The target is a gene transfer agent family protein from Paracoccus: MLALTMTWPGGEHPFRLALAQLEGLQQKTDAGPEWLLFRLQSGQWLATEIFETLRFGLIGGGMGDSEAARLVGNALDRHPLISFKVPALQVLTAALYGPLDDMPGKQTLASEETPETTPEES

The starting antibody Fv, with its heavy chain (HC) and light chain (LC) each numbered sequentially, is: VH: QVELVQSGAEVKKPGESLKISCKGSGYYSGAGMDGWVRQAPGKGLEWMGIIFLSSGETRYSPSFQGQVTISADKSISTAYLQWSSLKASDTAMYYCARHELLSTRFGLYYWGQGTLVTVSS VL: DIALTQPASVSGSPGQSITISCTGTSSNIGGGAYVSWYQQHPGKAPKLMIYEDSNRPSGVSNRFSGSKSGNTASLTISGLQAEDEADYYCSSFDDSIKSFVFGGGTKLTVL

Predicted complex (target, then binder):
């Protein structure tokens, strides 16, 4: 599976959840990856769920364990926790469904939901 | 355009089995989460359960656990709701609704037209 | 099932504003779960009016607004119009039962 390079509050890095990272993430969160994705989407996410998703994503993208933990921890200290929700969702969706840019339904969903004010724009 | 089309109305007798369907049309709904919602005549909306189309994993609300079976065939983007033995109290409108898991915006944006199930002797 | 608490009915005159409340518990709204609001006209499927507490989908009038504080979410409809007469339901995920729940529904009458 190819890494997802994305811009997030901690910079721009490749993220990837291979089997080893998915297993580690499942152990840390007590949730399978699709259920974890849903928890993040439903608003009942935990800080550790966001932290571990990003940390394991960076590790799978090639970063060392201690560097990944430090990078995510430092970013969380400098930015509101909510700003990491979308990056975590993107890492999980890429792992579950493959590259988002090539997903056939993405264009349809965006065109039907984009109008007007969203909190993320203000 | 994503559209959910449900199977047609059913008239059944108590004790009979029934399987109703909710088929998504439009692109790429294999990454969907379908919910089933019951509305008894003159009553409010009730969550019955959800299914993730990609994995087939289900979650039932406690009132419906063991009462119905939710399933899916992701190859045709279709979710199902099934009773092994209908009761008169199963008379209701049944809606399916879908959340696209690829969206970062949580919400049930797509609803089927409803399937009216009538169970009477 | 656990249900969110809504008033059974509210009413208002054309042009006025009304607010529908939705009260949950620490296992749902109070725990940070997002609140969605649905409008249902007689004989029709529900329509999503508000997602993630306060956001409007494409095609929903800016007369509809949502808010949340503590265990309580609110749907406010300003500039009330005859077509706003419908049933309104809030919904949230409940972590104690691992399922969505609806409020009991509120019938809005436009007088």
């Amino acid at each position: 599976m190819l890494a997802l390079t994305m811009t997030w509050p901690g910079g721009e890095h490749p993220f990837r959840l291979a089997l080893a990272q998915l297993e580690g993430l499942q152990q840390k969160t007590d949730a399978g990856p699709e259920w974890l994705l849903f928890r993040l989407q439903s608003g009942q996410w935990l800080a550790t769920e966001i932290f571990e998703t990003l940390r394991f994503g960076l590790i799978g993208g090639g970063m060392g364990d201690s560097e990944a933990a430090r990078l995510v921890g430092n970013a969380l200290d400098r930015h509101p926790l909510i700003s990491f929700k979308v990056p975590a969702l993107q890492v999980l969706t890429a792992a579950l469904y493959g590259p988002l840019d090539d997903m056939p339904g993405k264009q349809t969903l965006a065109s039907e939901e984009t109008p007007e004010t969203t909190p993320e724009e203000s | 355009q994503v559209e959910l089309v449900q199977s047609g109305a059913e008239v059944k007798k108590p004790g009979e089995s029934l399987k109703i369907s909710c088929k998504g049309s439009g692109y790429y709904s294999g990454a969907g989460m379908d919910g089933w919602v019951r509305q008894a005549p003159g009553k409010g909306l009730e969550w019955m359960g959800i299914i993730f189309l990609s994995s087939g994993e289900t979650r039932y609300s406690p009132s419906f656990q063991g009462q119905v079976t939710i399933s899916a065939d992701k190859s045709i983007s279709t979710a199902y709701l099934q009773w092994s033995s209908l009761k008169a109290s199963d008379t209701a409108m049944y809606y399916c609704a879908r959340h696209e898991l690829l969206s970062t915006r949580f919400g049930l944006y797509y609803w089927g037209q409803g399937t009216l199930v009538t169970v009477s002797s | 099932d656990i249900a969110l608490t809504q008033p059974a009915s509210v009413s208002g005159s054309p042009g006025q504003s009304i607010t529908i409340s939705c009260t949950g518990t620490s296992s749902n709204i109070g725990g940070g779960a997002y609140v969605s609001w649905y409008q249902q006209h007689p004989g029709k499927a529900p329509k999503l009016m508000i997602y993630e507490d306060s956001n409007r989908p494409s095609g929903v009038s800016n007369r509809f607004s949502g808010s949340k504080s503590g265990n309580t979410a609110s749907l406010t409809i300003s500039g009330l119009q005859a077509e706003d007469e419908a049933d309104y339901y809030c919904s949230s995920f409940d972590d104690s039962i691992k399922s969505f729940v609806f409020g009991g529904g509120t019938k809005l009458t436009v007088l």

Every structure and effect described here is computed rather than measured.

Trial 1, HC Y28I + HC T104S + LC F93Y + LC D95K, is predicted to weaken binding. In the starting design, HC Y28 lies against target P104 and G105, HC T104 against V86 and L89, and LC F93 against W35 and F38. LC D95 forms a salt bridge with target R39, so lysine would plausibly turn attraction into repulsion. The variant has no reliable pose in which to check this.

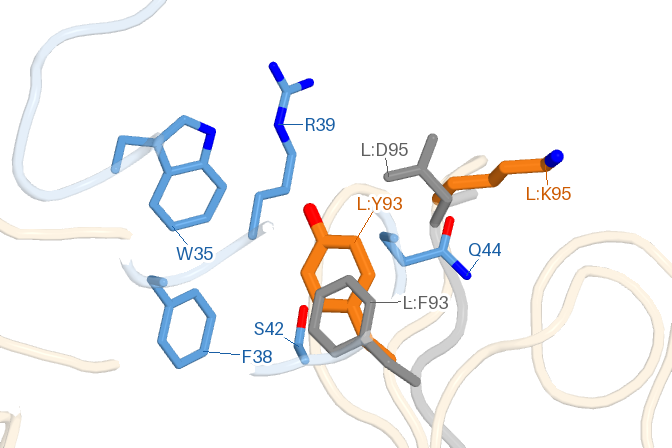
LC F93Y and LC D95K near target W35, F38 and R39, with old side chains gray, new ones orange and target residues blue. In every panel, a dashed line is a polar contact in that particular model; the text follows the consensus of the predictions, so the two can differ.

Trial 2 makes HC Y28G + HC F52Y + LC N28K + LC D95E, and the modelled interface deteriorates sharply. HC F52 originally rests on target E34, W35 and F38, where an added hydroxyl may be hard to accommodate. LC D95E keeps the charge facing target R39 but lengthens its reach. The new complex is too uncertain to single out a cause.

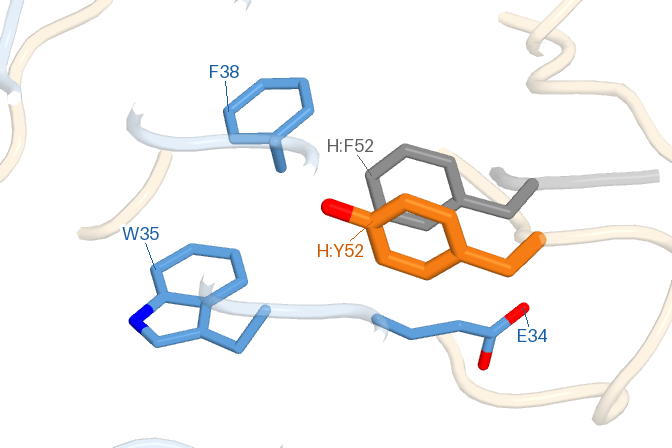
HC F52Y beside target E34, W35 and F38.

In trial 3, HC R59I + LC Y34Q is disfavored by the calculation. HC R59 leans on target W35, while LC Y34 covers target Q41, S42 and G43 and hydrogen-bonds to K85. The smaller replacements may cover these surfaces less well, although their contacts cannot be placed with confidence.

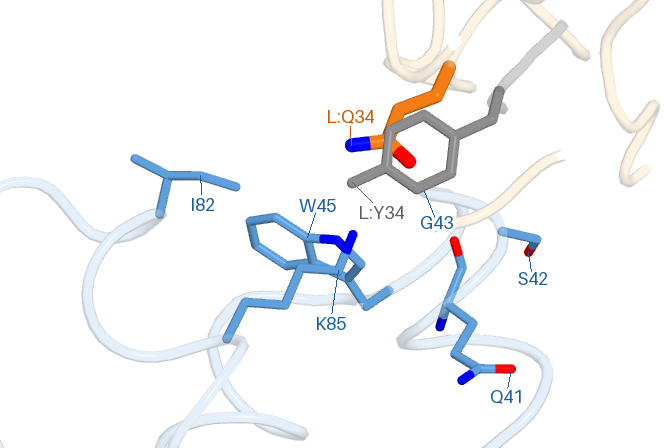
LC Y34Q with target Q41, S42, G43 and K85.

Trial 4, LC F93L, is predicted to strengthen binding greatly and becomes the current lead. Phenylalanine meets target W35 and F38, whereas leucine fits against F38, S42 and Q44, keeping the backbone hydrogen bond to Q44. The binder shifts, bringing HC H99 onto target F38 but breaking the salt bridge from LC E52 to target K85. A smaller, branched hydrophobic side chain apparently seats better here, and as the only substitution it earns the credit.

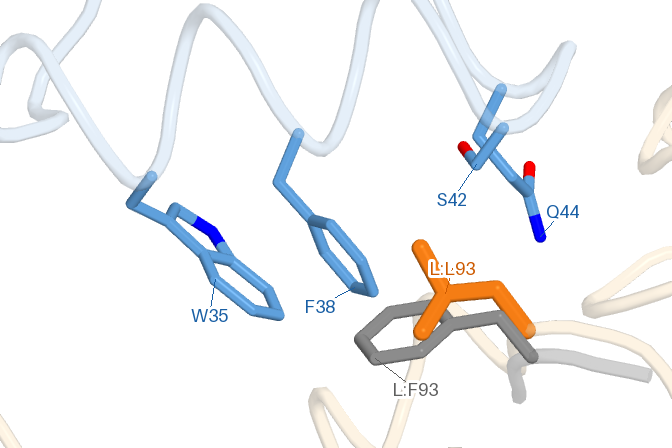
LC F93L among target W35, F38, S42 and Q44.

Trial 5, HC M33F + HC R105Y, is predicted to impair binding severely. HC position 33 still touches target F38, but tyrosine loses the hydrogen bond and packing that HC R105 makes with target E113. As the pose moves, HC L101 also loses its backbone bond to target Q41. Either the missing arginine or a rigid ring replacing flexible methionine could be responsible.

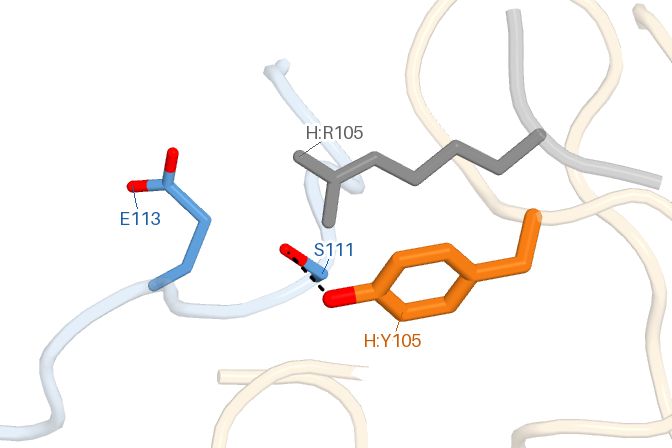
HC R105Y near target S111 and E113.

With HC R105N + LC Y34F in trial 6, the modelled interface deteriorates. The short asparagine gives up the contact with target E113. Phenylalanine preserves the packing and backbone bond of LC Y34 but lacks the hydroxyl that bonds to target K85. Extra packing elsewhere seems not to repay these polar losses.

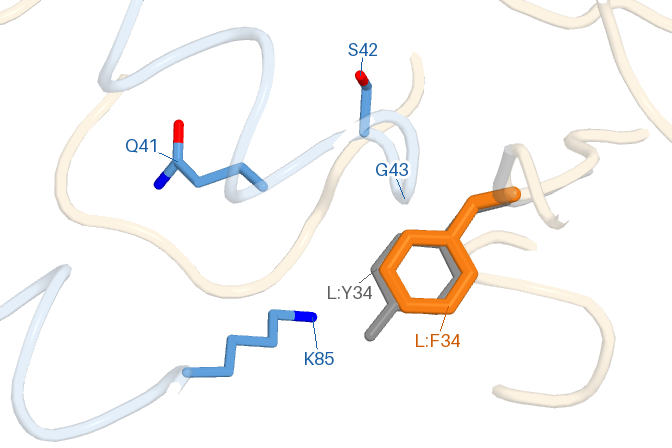
LC Y34F near target Q41, S42, G43 and K85, with the old binder laid onto the new pose.

Trial 7, HC R59V + HC R105N + LC G31S + LC L93Y, is strongly disfavored by the calculation and yields no dependable pose. Tyrosine restores an aromatic ring where leucine fits against target F38, S42 and Q44. Given trial 4, that is a likely liability, though the substitutions also remove arginines that touch target W35 and E113.

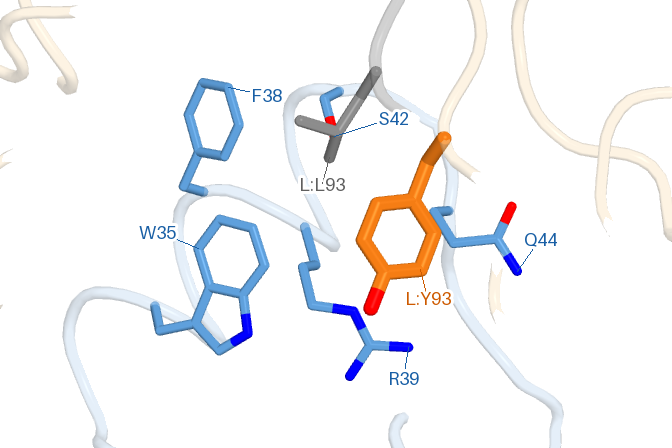
LC L93Y beside target W35, F38, S42 and Q44.

In trial 8, HC M33L + HC L101D + HC Y110E + LC L93N is predicted to weaken binding greatly. Aspartate abandons the packing of HC L101 against target L37 and Y97, a hydrophobic patch ill suited to a charge. Hydrogen bonds from HC Y110 to target E112 and from HC H99 to target Q41 also vanish. HC L33 and LC N93 still reach target F38, so the aspartate is a natural suspect, though not an isolated one.

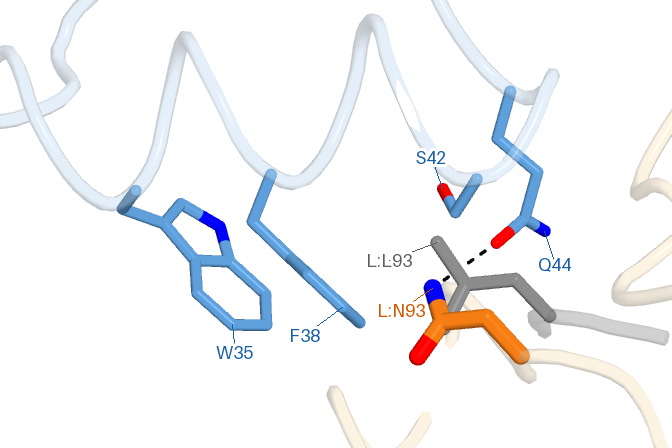
LC L93N with target W35, F38, S42 and Q44.

Trial 9, HC Y28V + HC S103W, is predicted to impair binding. HC position 28 has no lasting contact before or after. Tryptophan, replacing a serine that only grazes the target, packs against target Q107 and P115 and bonds through its backbone to Q41. These added contacts do not explain the result, a reminder that more contact need not mean a better interface.

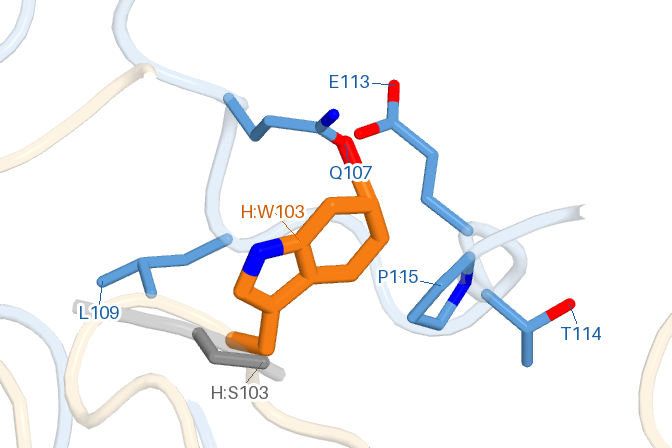
HC S103W near target Q107, E113 and P115.

Trial 10 makes HC L102Y + HC R105K + HC Y110N + LC S99T, and the modelled interface improves, so all four join the current lead. Tyrosine keeps leucine's packing against target T93, Y97, L100 and M103 and adds hydrogen bonds to the backbone of Y97 and G98. HC K105 still touches target E113 without bonding to it, HC N110 loses the bond to target E112, and LC position 99 remains without a steady partner. Satisfying the target loop's polar backbone is a plausible source of the gain, but no variant tests it alone.

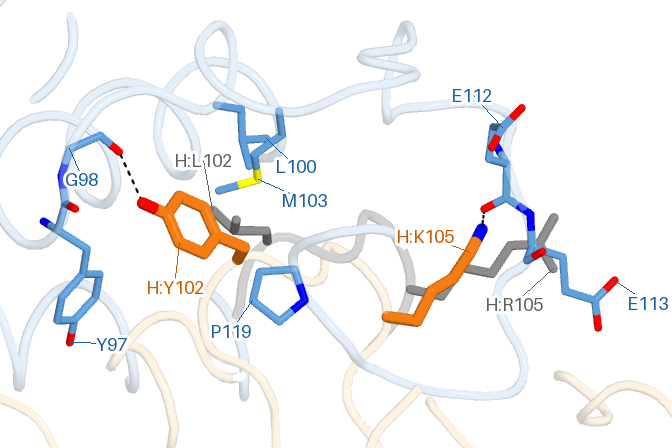
HC L102Y and HC R105K with target Y97, G98, L100, M103 and E113.

Trial 11, HC H99M, is disfavored by the calculation. Histidine packs against target Q41 and hydrogen-bonds to it, while methionine merely brushes F38 and Q41. This single substitution suggests that the glutamine's amide needs a polar partner here.

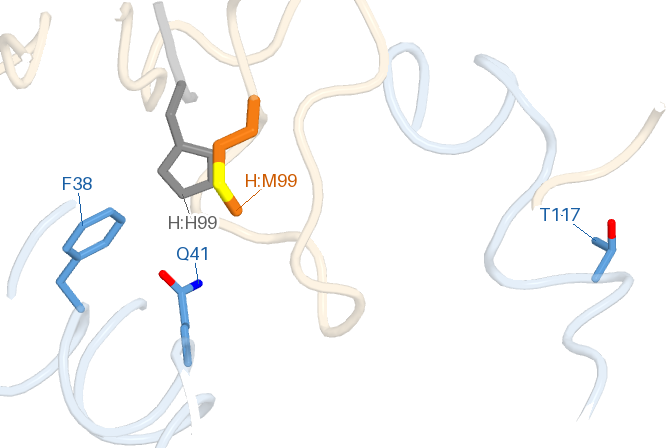
HC H99M beside target F38 and Q41.

In trial 12, HC A31F + HC M33W + HC T104D + LC D94Q is predicted to weaken binding severely, leaving no trustworthy pose. HC A31 and HC M33 already touch target Y97 and F38 respectively, so large rings may crowd them. Aspartate would also put a charge where HC T104 meets the hydrophobic target residues V86 and L109.

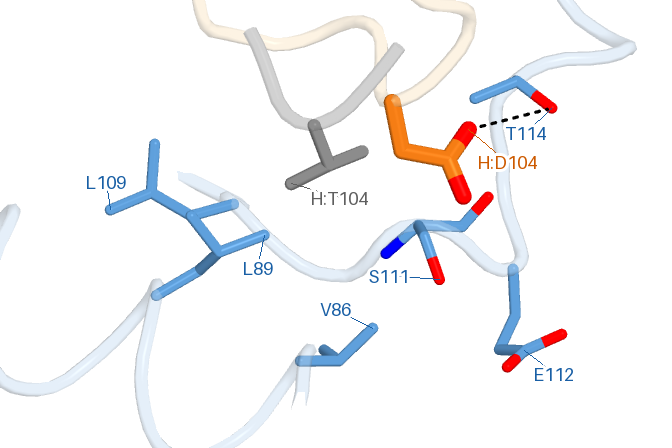
HC T104D near target V86, L89 and L109.

With HC N110S + LC A33H + LC S58D + LC D94S in trial 13, the modelled interface deteriorates markedly. Of the original residues, only LC A33 makes a firm contact, with target Q44. Histidine may be too large there, but the variant's placement is too uncertain to tell.

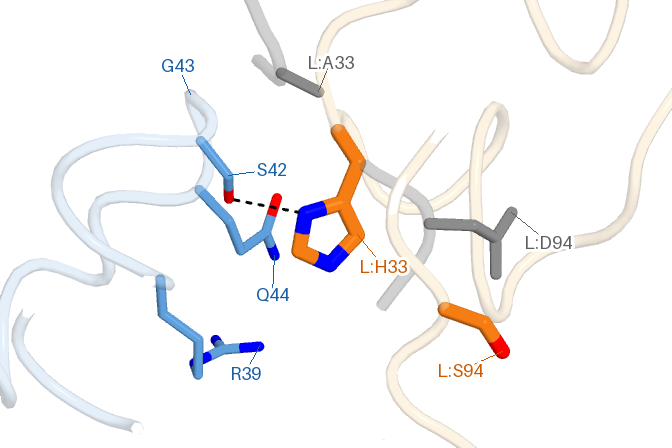
LC A33H and LC D94S near target R39, S42, G43 and Q44.

Trial 14, HC G30S + HC L101T + LC A33P + LC Y34R, is heavily disfavored by the calculation. Threonine offers less hydrophobic surface to target L37 and Y97, proline may distort the loop touching target Q44, and arginine would bring positive charge toward target K85. Without a credible pose, these remain conjectures.

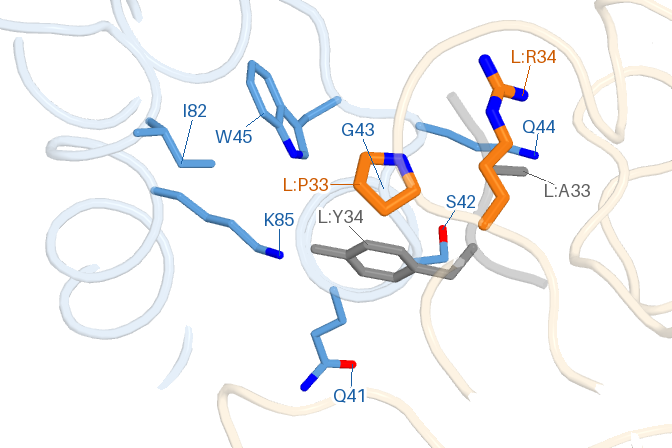
LC Y34R and LC A33P with target Q41, S42, Q44 and K85.

Trial 15, HC Y27N + HC S29L + LC S27Y + LC G31A, leaves predicted binding essentially unchanged and is not kept. The HC positions and LC position 31 make at most glancing contact on either side of the change. LC position 27 loses its backbone bond to target Q44, while LC L93 regains one, perhaps compensating.

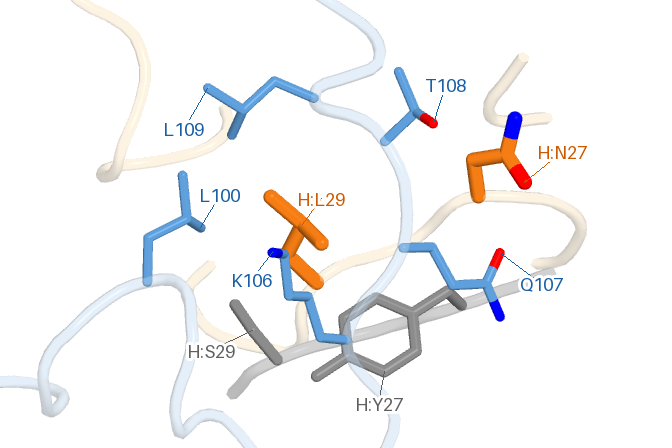
HC Y27N and HC S29L near target K106, Q107 and T108, with the old binder laid onto the new pose.

In trial 16, HC Y102R + LC F100L is predicted to improve binding, and both substitutions enter the current lead. Like tyrosine, arginine lies along target Y97, L100 and M103, but it bonds to the backbone of G98 and P99 and adds a salt bridge with target D102. Its long stem and charged tip appear well matched to this partly hydrophobic, partly acidic loop. LC F100L loosens contact with target F38, while HC F52 regains target W35, so the smaller side chain could also contribute by letting the binder resettle.

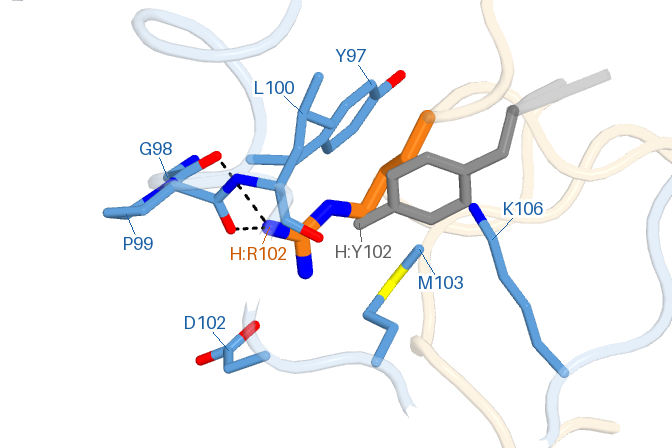
HC Y102R among target Y97, G98, P99, D102 and M103.

Trial 17, HC S54L, makes little difference to the modelled interface, and the current lead stands. Serine only skims target E34 and Y97, whereas leucine packs against Y97. That extra hydrophobic contact brings no evident benefit.

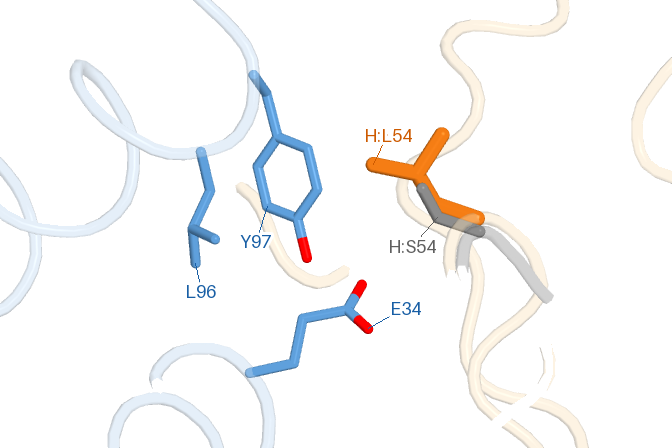
HC S54L beside target E34, L96 and Y97.

The best design is the one from trial 16, predicted to bind far better than the start. It carries HC L102R + HC R105K + HC Y110N + LC F93L + LC S99T + LC F100L, giving: VH: QVELVQSGAEVKKPGESLKISCKGSGYYSGAGMDGWVRQAPGKGLEWMGIIFLSSGETRYSPSFQGQVTISADKSISTAYLQWSSLKASDTAMYYCARHELRSTKFGLYNWGQGTLVTVSS VL: DIALTQPASVSGSPGQSITISCTGTSSNIGGGAYVSWYQQHPGKAPKLMIYEDSNRPSGVSNRFSGSKSGNTASLTISGLQAEDEADYYCSSLDDSIKTLVFGGGTKLTVL

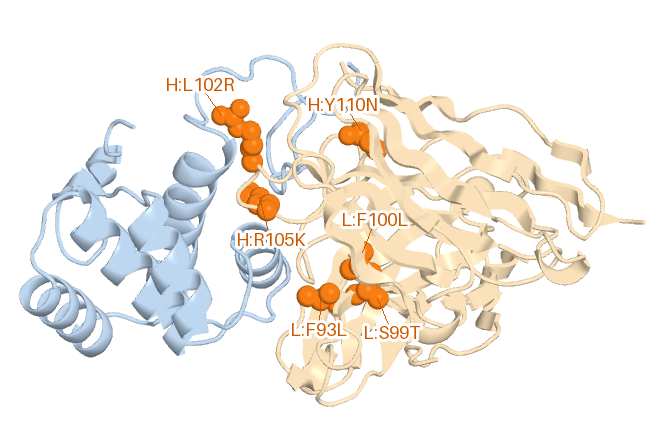
The whole final complex, with the target pale blue, the binder pale orange and side chains that differ from the start as orange spheres.

For this target, the predictions favor a binder that surrounds target F38 with well-fitted hydrophobic side chains, supplied by HC M33, I50, F52 and F106 and by LC L93. Leucine in place of phenylalanine at LC 93 is the clearest single gain. Nearby, they favor polar partners, with HC H99 bonding to target Q41 and, on less direct evidence, LC Y34 bonding to target K85 and acidic LC D95 facing target R39. HC 101 appears to need a hydrophobic side chain for target L37 and Y97. HC 102 does best in the designs where it both packs and donates hydrogen bonds to the adjoining target loop, with arginine also reaching target D102. Every lead keeps a long, basic side chain at HC 105.

The predictions argue against an aromatic ring at LC 93 and against losing the hydrogen bond at HC 99. More tentatively, because these substitutions come in groups, they discourage bulky rings at HC 31, HC 33, HC 103 and LC 33, acids at HC 101 and HC 104, and positive charges facing target R39 or K85.